Nanobody design against a Bacillaceae ASCH domain-containing protein

An arginine on one strand of the target joins a lysine and a second arginine to form a basic cluster in the binding site. The target is an ASCH domain-containing protein from Bacillaceae, and the binder is a nanobody that engages it mainly through CDR3. All structures and binding outcomes here are computed predictions, and none comes from an assay.

Target sequence: MEHTMRLNETPFYSMKSGRKKVEVRLNDEKRRRVKVGDTITFTKIPEGNETLTVEVISLKQYSSFKEMYENIPASDFDAVGSSIGEMVEQTYQIYSPEKEKEWGTLAIIIRLMDGKSHKY

Starting nanobody: EVQLVESGGGLVQPGGSLRLSCAASGFTVSYRSMAWYRQAPGKGRELVAGIYTDGSTNYADSVKGRFTISRDNAKNTLYLQMNSLRPEDTAVYYCAADAYWFVSSDEVSYYWGQGTLVTVSS

Co-folded model of the target and the binder:
Amino acid sequence: MEHTMRLNETPFYSMKSGRKKVEVRLNDEKRRRVKVGDTITFTKIPEGNETLTVEVISLKQYSSFKEMYENIPASDFDAVGSSIGEMVEQTYQIYSPEKEKEWGTLAIIIRLMDGKSHKY
Amino acid sequence: EVQLVESGGGLVQPGGSLRLSCAASGFTVSYRSMAWYRQAPGKGRELVAGIYTDGSTNYADSVKGRFTISRDNAKNTLYLQMNSLRPEDTAVYYCAADAYWFVSSDEVSYYWGQGTLVTVSS
């Protein structure tokens, strides 16, 4: 099954380069539809003119972002040099602790399908 | 809190040069993707140049070879060197920083400066 998601510019280029191997999201209704073996096409925002496609290798659910970051190396997020506390603080600027409690968190382990992005 | 303050805009003749500056506070310029956008009268905001966390750059075709994006980590400042300016480069130029680092969402979020006007005319 193919999914579409949007990806901000910094993490988009990190994933395109192969440094970011794990995508971090709330385990909301849209993310709960993703299964291992599915594909995700990410559109880079705000331009919307570039995409990249990945295969879902593994899915890992955690009750909190803190637990996720304790169990997955910072290098897989392309966050080397950051403490877990710094990573959690940054994440809470985007996904509130209330949303974290409501939905839980999802780590999406990915592999680039063709090693390149597509522009259009 | 993140703030971006542009400066260096002004009136310049065709063929001239300007250097735009964007002083950043609330984050380190090398940790985020950053960009210059411009908006000409009656047009949408368009990407001019981007610089990413790995140091790679991207330029609009219309400015390649004339404009250079760079950053100075000691001054926490993003630059746009604009050479061989043309009347069609006339616009308000905006500094932008990605609000996201390693985490993303489905929503667009940049921090933006107030903009600096560049006018290229005789």
């Amino acid at each position: 099954m193919e999914h579409t998601m949007r990806l901000n510019e910094t993490p988009f280029y990190s994933m395109k380069s192969g440094r970011k191997k794990v995508e971090v999201r709330l385990n909301d209704e849209k993310r709960r539809r993703v299964k291992v073996g599915d594909t995700i096409t990410f559109t880079k925002i705000p331009e919307g003119n570039e995409t990249l496609t990945v295969e879902v290798i593994s899915l890992k659910q955690y009750s909190s972002f803190k637990e996720m970051y304790e169990n997955i190396p910072a290098s897989d997020f392309d966050a080397v040099g950051s403490s877990i506390g710094e990573m959690v603080e940054q994440t809470y600027q985007i996904y509130s602790p209330e949303k974290e409690k409501e939905w839980g968190t999802l780590a999406i382990i990915i592999r680039l399908m063709d090693g390149k992005s597509h522009k259009y | 809190e993140v703030q971006l303050v542009e400066s260096g805009g002004g009136l310049v003749q065709p063929g001239g040069s300007l250097r735009l500056s964007c002083a950043a506070s609330g984050f380190t310029v090398s940790y985020r993707s950053m960009a210059w956008y411009r908006q000409a009268p009656g047009k949408g905001r368009e990407l001019v140049a981007g610089i990413y966390t790995d140091g790679s750059t991207n330029y609009a075709d219309s400015v390649k070879g004339r404009f250079t994006i760079s950053r100075d980590n000691a001054k926490n400042t993003l630059y746009l060197q604009m050479n061989s300016l043309r009347p069609e480069d006339t616009a308000v130029y905006y500094c932008a920083a990605d609000a996201y680092w390693f985490v993303s969402s489905d929503e667009v979020s940049y921090y933006w400066g107030q903009g600096t006007l560049v006018t290229v005319s005789s």

Numbering is sequential along each chain and follows no antibody scheme. Each round makes replacements in the working design, the best nanobody so far.

Round 1 makes Ser33→Ile, Val103→Ser and Asp106→Trp. Ser33 in CDR1 touches target Thr10. In CDR3, Val103 rests against target Thr91, Ile94 and Tyr95, and Asp106 forms salt bridges with the target's basic cluster, Arg25, Lys30 and Arg31. Predicted affinity decreases. No reliable pose emerges, so lost charge pairing and packing are only possible causes.

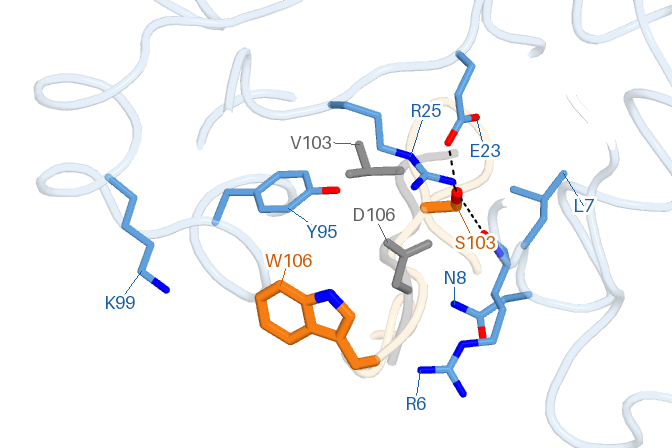
Val103→Ser and Asp106→Trp, with old side chains gray, new ones orange and target residues, including Arg6, Arg25 and Tyr95, blue. Only one of the repeated predictions is pictured each time, with dashes for its possible hydrogen bonds; the text counts only contacts that most of the models share.

Round 2 pairs Ser105→Leu with Asp106→Tyr. Ser105 contacts target Asn8 and Tyr95, next to the aspartate's salt bridges. Predicted binding is weaker. The variant cannot be placed with confidence, though both rounds so far remove the same negative charge.

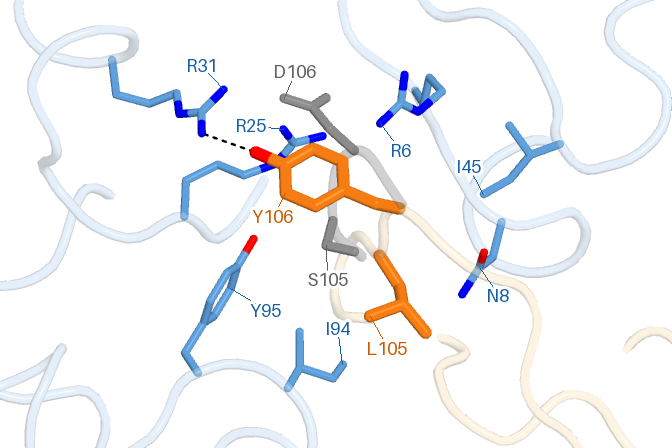
Ser105→Leu and Asp106→Tyr near target Asn8, Arg25 and Tyr95.

Round 3 tries Tyr110→Arg in CDR3, where the tyrosine hydrogen-bonds to target Glu9 and lies against Pro46. Predicted affinity increases, and the replacement is kept. Arginine retains the proline contact and forms salt bridges with target Glu9 and Glu47, so a positive charge appears to suit this acidic patch.

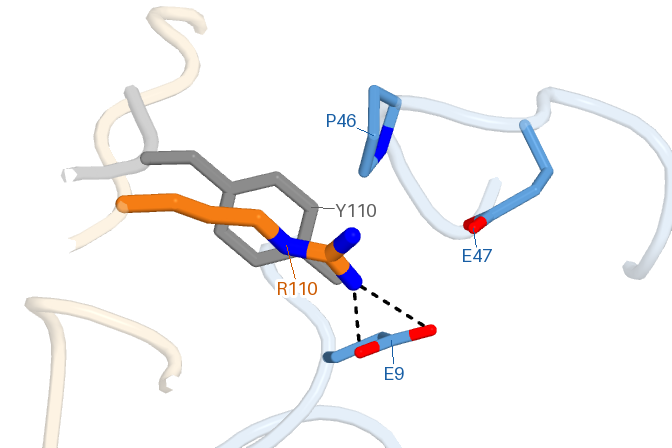
Tyr110→Arg with target Glu9, Pro46 and Glu47.

Round 4 combines Tyr100→Phe and Val103→Tyr. Tyr100 in CDR3 touches target Asn8, Thr10 and Ile94, sharing the last with Val103. Predicted binding is about the same, and the working design stays. Phe100 preserves the old contacts, suggesting the hydroxyl is dispensable. Tyr103 reaches target Val24 and Gln90 but leaves Tyr95.

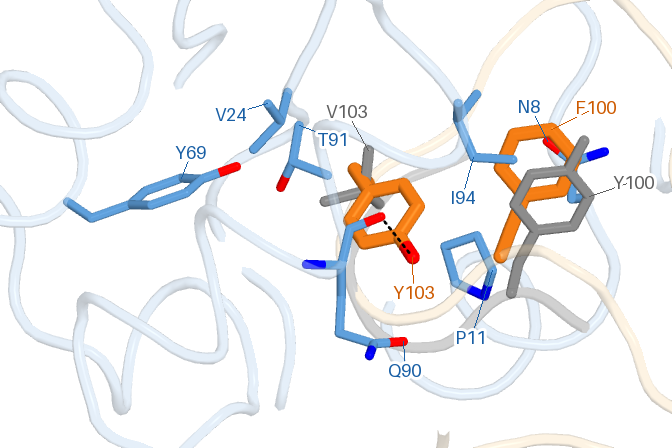
Tyr100→Phe and Val103→Tyr among target Asn8, Val24, Gln90 and Ile94.

Round 5 makes Phe102→Val together with Val103→Tyr. Beside Val103's patch, Phe102 sits in a hydrophobic pocket of target Tyr69, Phe77, Ala79 and Met87. Predicted affinity decreases sharply, and the pose is uncertain. Since Tyr103 is tolerated in round 4, suspicion falls on Val102, which may be too small for the pocket.

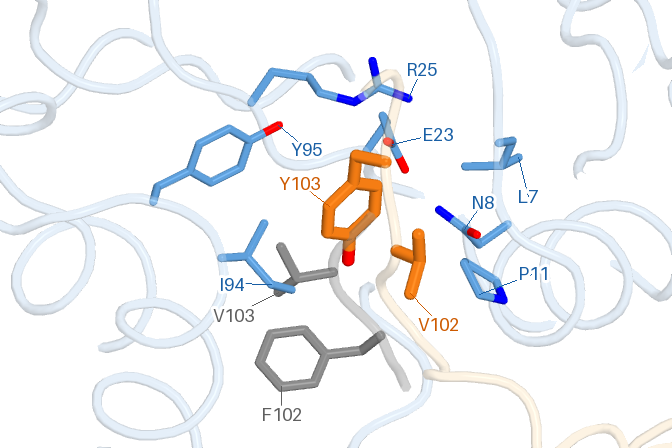
Phe102→Val and Val103→Tyr, laid onto the earlier design's pose, near target Pro11, Ile94 and Tyr95.

Round 6 introduces Tyr52→Leu, Asp106→Asn and Glu107→Met. Tyr52 in CDR2 leans on target Glu9 and Tyr13, Asp106 pairs with the basic cluster, and the backbone of Glu107 bonds to target Asn8. Predicted binding is much weaker. Without a dependable structure, the three effects cannot be separated.

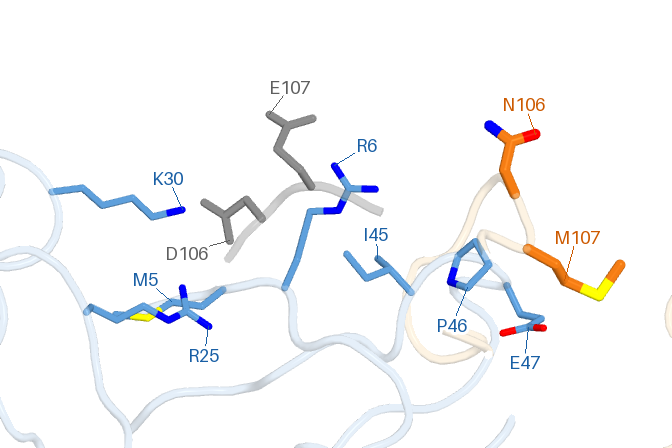
Asp106→Asn and Glu107→Met, laid onto the earlier design's pose, near target Arg6, Arg25 and Lys30.

Round 7 makes Tyr31→Arg in CDR1, with Ala99→Arg and Trp101→Arg in CDR3. Tyr31 grazes target Thr10, Ala99 has no steady partner, and Trp101 covers target Ala79, Ser82 and Gln90. Predicted binding is stronger, and all three carry forward. The binder's Arg31 hydrogen-bonds to the backbone of target Val80, Arg99 brushes target Gln93, and Arg101 touches target Ala79 while bonding to Ser82. Hydrogen-bond donors may suit the target loop around Val80, but no replacement is tested alone.

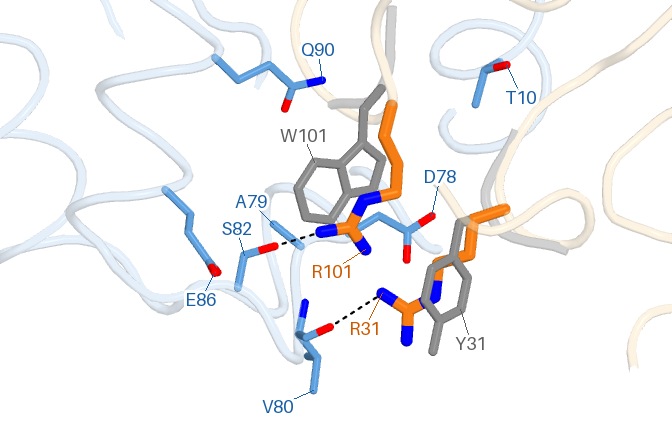
Trp101→Arg and Tyr31→Arg beside target Ala79, Val80 and Ser82.

Round 8 tests Tyr100→Phe with Val103→Leu. Tyr100 now contacts target Gln93 and Ile94, while Val103 meets target Val24, Thr91 and Ile94. Predicted affinity increases greatly, and both enter the working design. Each keeps those neighbors and adds target Gln90, and the binder's Arg101 gains bonds to the backbone of target Ala79 and Val80. Comparison with round 4 suggests leucine fits this surface better than tyrosine, although the working design has changed in between.

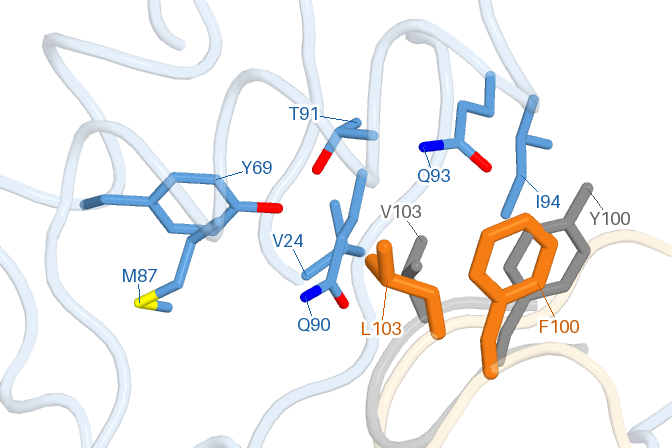
Val103→Leu and Tyr100→Phe against target Val24, Gln90, Thr91 and Ile94.

Round 9 brings Thr53→Val, Val108→Leu and Ser109→Tyr. Thr53 in CDR2 skims target Thr10, Tyr13 and Arg19. In CDR3, Val108 rests on target Ile45 and Pro46, and the backbone of Ser109 bonds to target Asn8. Predicted affinity holds steady, and none is kept. Both CDR3 positions retain their contacts, and Tyr109 adds target Ile94 without evident benefit.

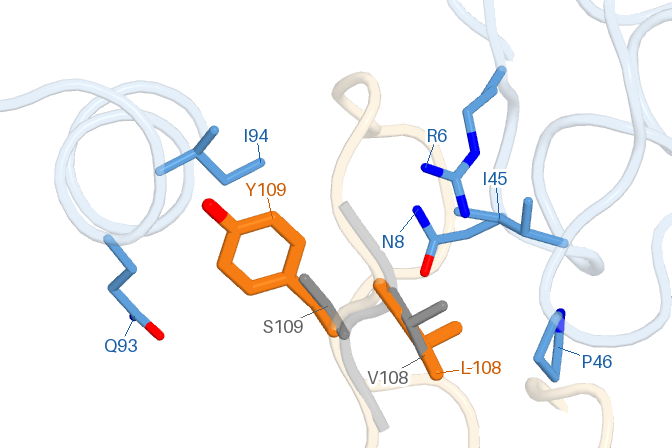
Val108→Leu and Ser109→Tyr near target Asn8, Ile45, Pro46 and Ile94.

Round 10 makes Ser33→Thr and Arg110→Asn. Ser33 touches target Glu9 and Thr10, and Arg110 forms a salt bridge with that glutamate. Predicted binding is far weaker. Thr33 adds a hydrogen bond to target Thr10, whereas Asn110 hardly reaches the target, making the lost salt bridge the likelier cause.

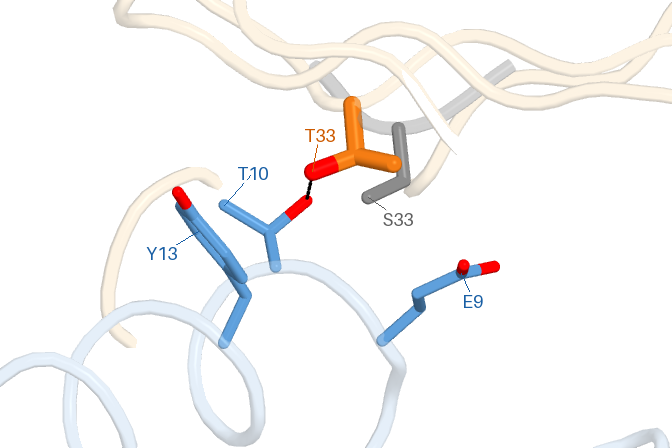
Ser33→Thr with target Glu9, Thr10 and Tyr13.

Round 11 pairs Val108→Glu with Arg110→Lys. Both old residues touch target Pro46, with the valine also on Ile45 and the arginine on Glu9. Predicted affinity decreases. Lys110 keeps the salt bridge, while Glu108 loses target Ile45. A carboxylate probably suits this nonpolar spot poorly, though lysine may share the blame.

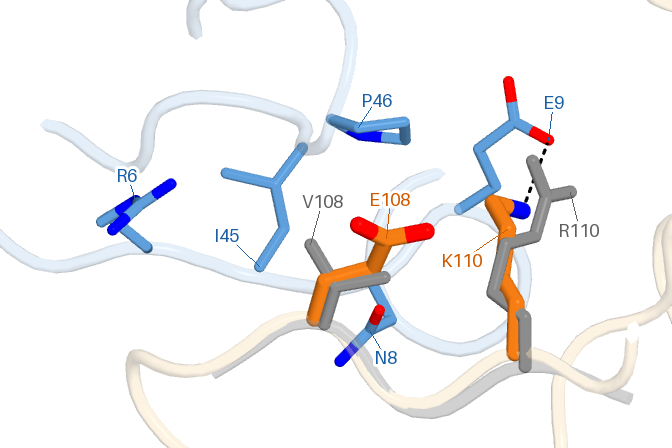
Val108→Glu and Arg110→Lys beside target Glu9, Ile45 and Pro46.

Round 12 tries Phe102→Ile alone, removing the ring from the target's hydrophobic pocket. Predicted binding is essentially unchanged, and phenylalanine stays. Isoleucine lies against target Asp78 and Ala79, giving up Tyr69, Phe77 and Met87. The contacts do not explain why this costs so little.

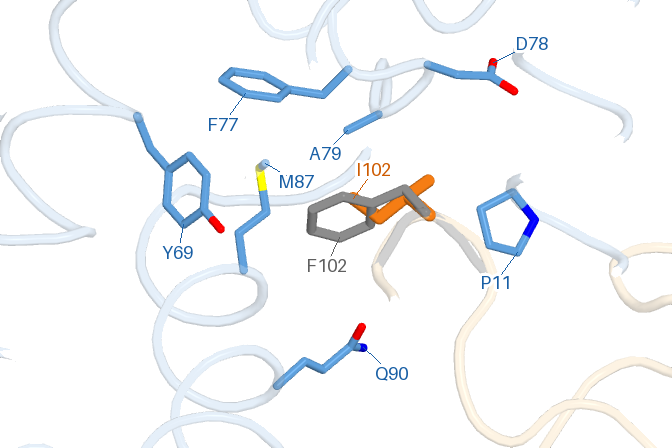
Phe102→Ile among target Tyr69, Phe77, Asp78, Ala79 and Met87.

Round 13 combines Arg101→Phe and Asp106→Gln. Arg101 hydrogen-bonds to target Ala79, Val80 and Ser82, and Asp106 engages the whole basic cluster. The result is a large decrease in predicted affinity. Phe101 keeps only its packing against target Ala79, and Gln106 bonds to target Arg6 and Tyr95 but forms no salt bridges. Either loss could be responsible.

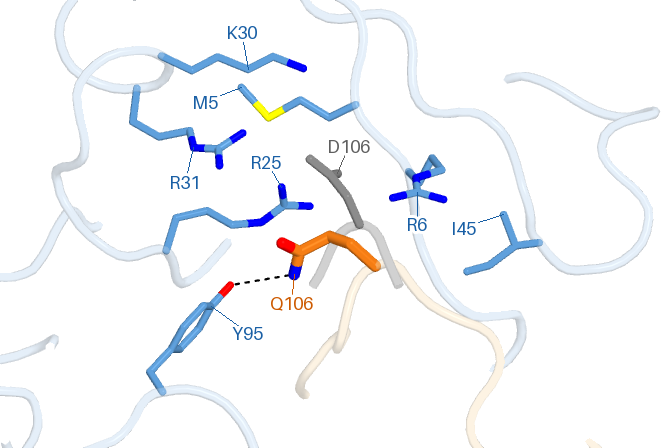
Asp106→Gln with target Arg6, Arg25, Lys30, Arg31 and Tyr95.

Round 14 isolates Val108→Leu, at the contact with target Ile45 and Pro46. Predicted affinity stays level, so valine remains. Leucine touches the same pair, suggesting that extra bulk adds little here.

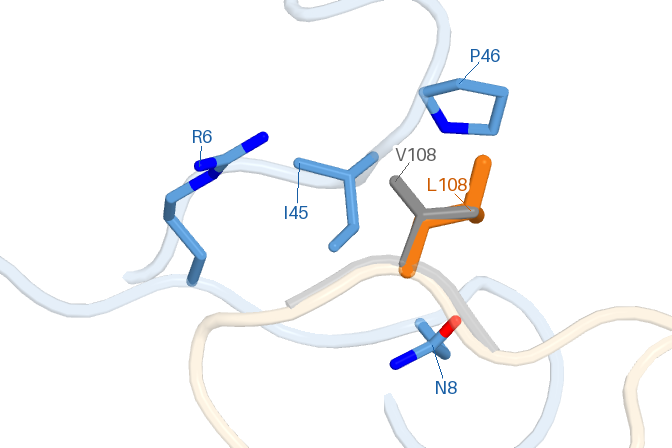
Val108→Leu next to target Ile45 and Pro46.

Round 15 makes Val108→Leu, Ser109→Tyr and Arg110→Phe, along the stretch that contacts target Asn8, Glu9, Ile45 and Pro46. Predicted binding becomes much weaker. Phe110 still touches target Pro46 but cannot pair with Glu9. The other two replacements are tolerated in round 9, so the missing charge is the probable reason.

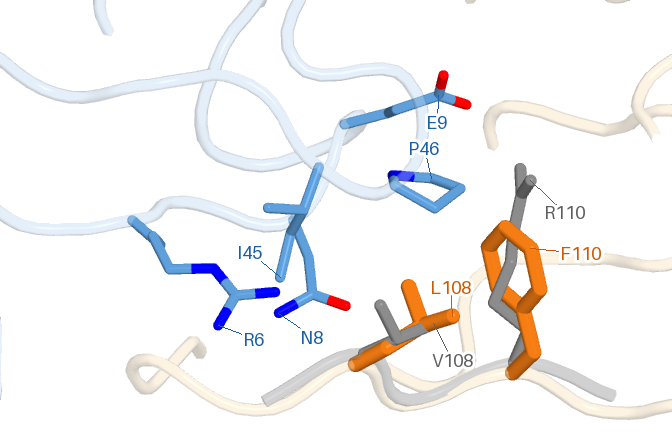
Val108→Leu and Arg110→Phe near target Glu9, Ile45 and Pro46.

Round 16 tests Phe102→Leu, where the ring meets target Tyr69, Phe77, Ala79 and Met87. Predicted affinity decreases steeply. Leucine loses both aromatic partners, and the binder's Arg101 loses its bonds to target Ala79 and Val80. Isoleucine gives up these same contacts without penalty, so they do not explain the difference.

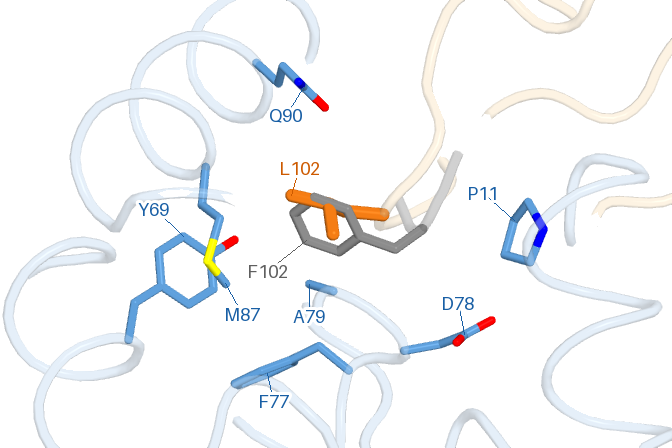
Phe102→Leu among target Tyr69, Phe77, Ala79 and Met87.

The best design overall comes from round 8, with predicted binding far stronger than at the start. It carries Tyr31→Arg, Ala99→Arg, Tyr100→Phe, Trp101→Arg, Val103→Leu and Tyr110→Arg, and its interface is modelled with confidence.

Final nanobody: EVQLVESGGGLVQPGGSLRLSCAASGFTVSRRSMAWYRQAPGKGRELVAGIYTDGSTNYADSVKGRFTISRDNAKNTLYLQMNSLRPEDTAVYYCAADRFRFLSSDEVSRYWGQGTLVTVSS

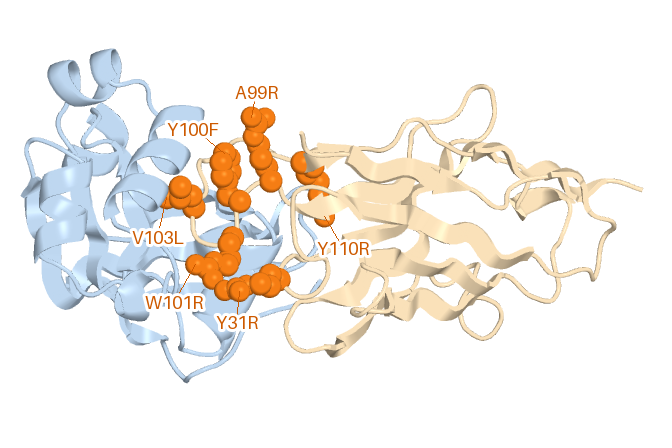
The whole final complex, with the target pale blue, the binder pale orange and side chains that differ from the start as orange spheres.

The predictions favor a binder whose CDR3 combines hydrophobic packing with matched charges. Phe100 and Leu103 work as a pair against the target helix bearing Gln90 and Ile94. Phe102 occupies the neighboring pocket, where isoleucine is also tolerated, and Arg101 donates hydrogen bonds to the target loop from Ala79 to Ser82. Position 110 favors a positive side chain facing target Glu9, and position 108 accepts valine or leucine against target Ile45 and Pro46. Asp106 appears to suit the target's basic cluster: every variant lacking it has weaker predicted binding, although each also carries other replacements. On this evidence, the choices to avoid in the binder are a neutral residue at 106 or 110, leucine and probably valine at 102, and possibly an acid at 108.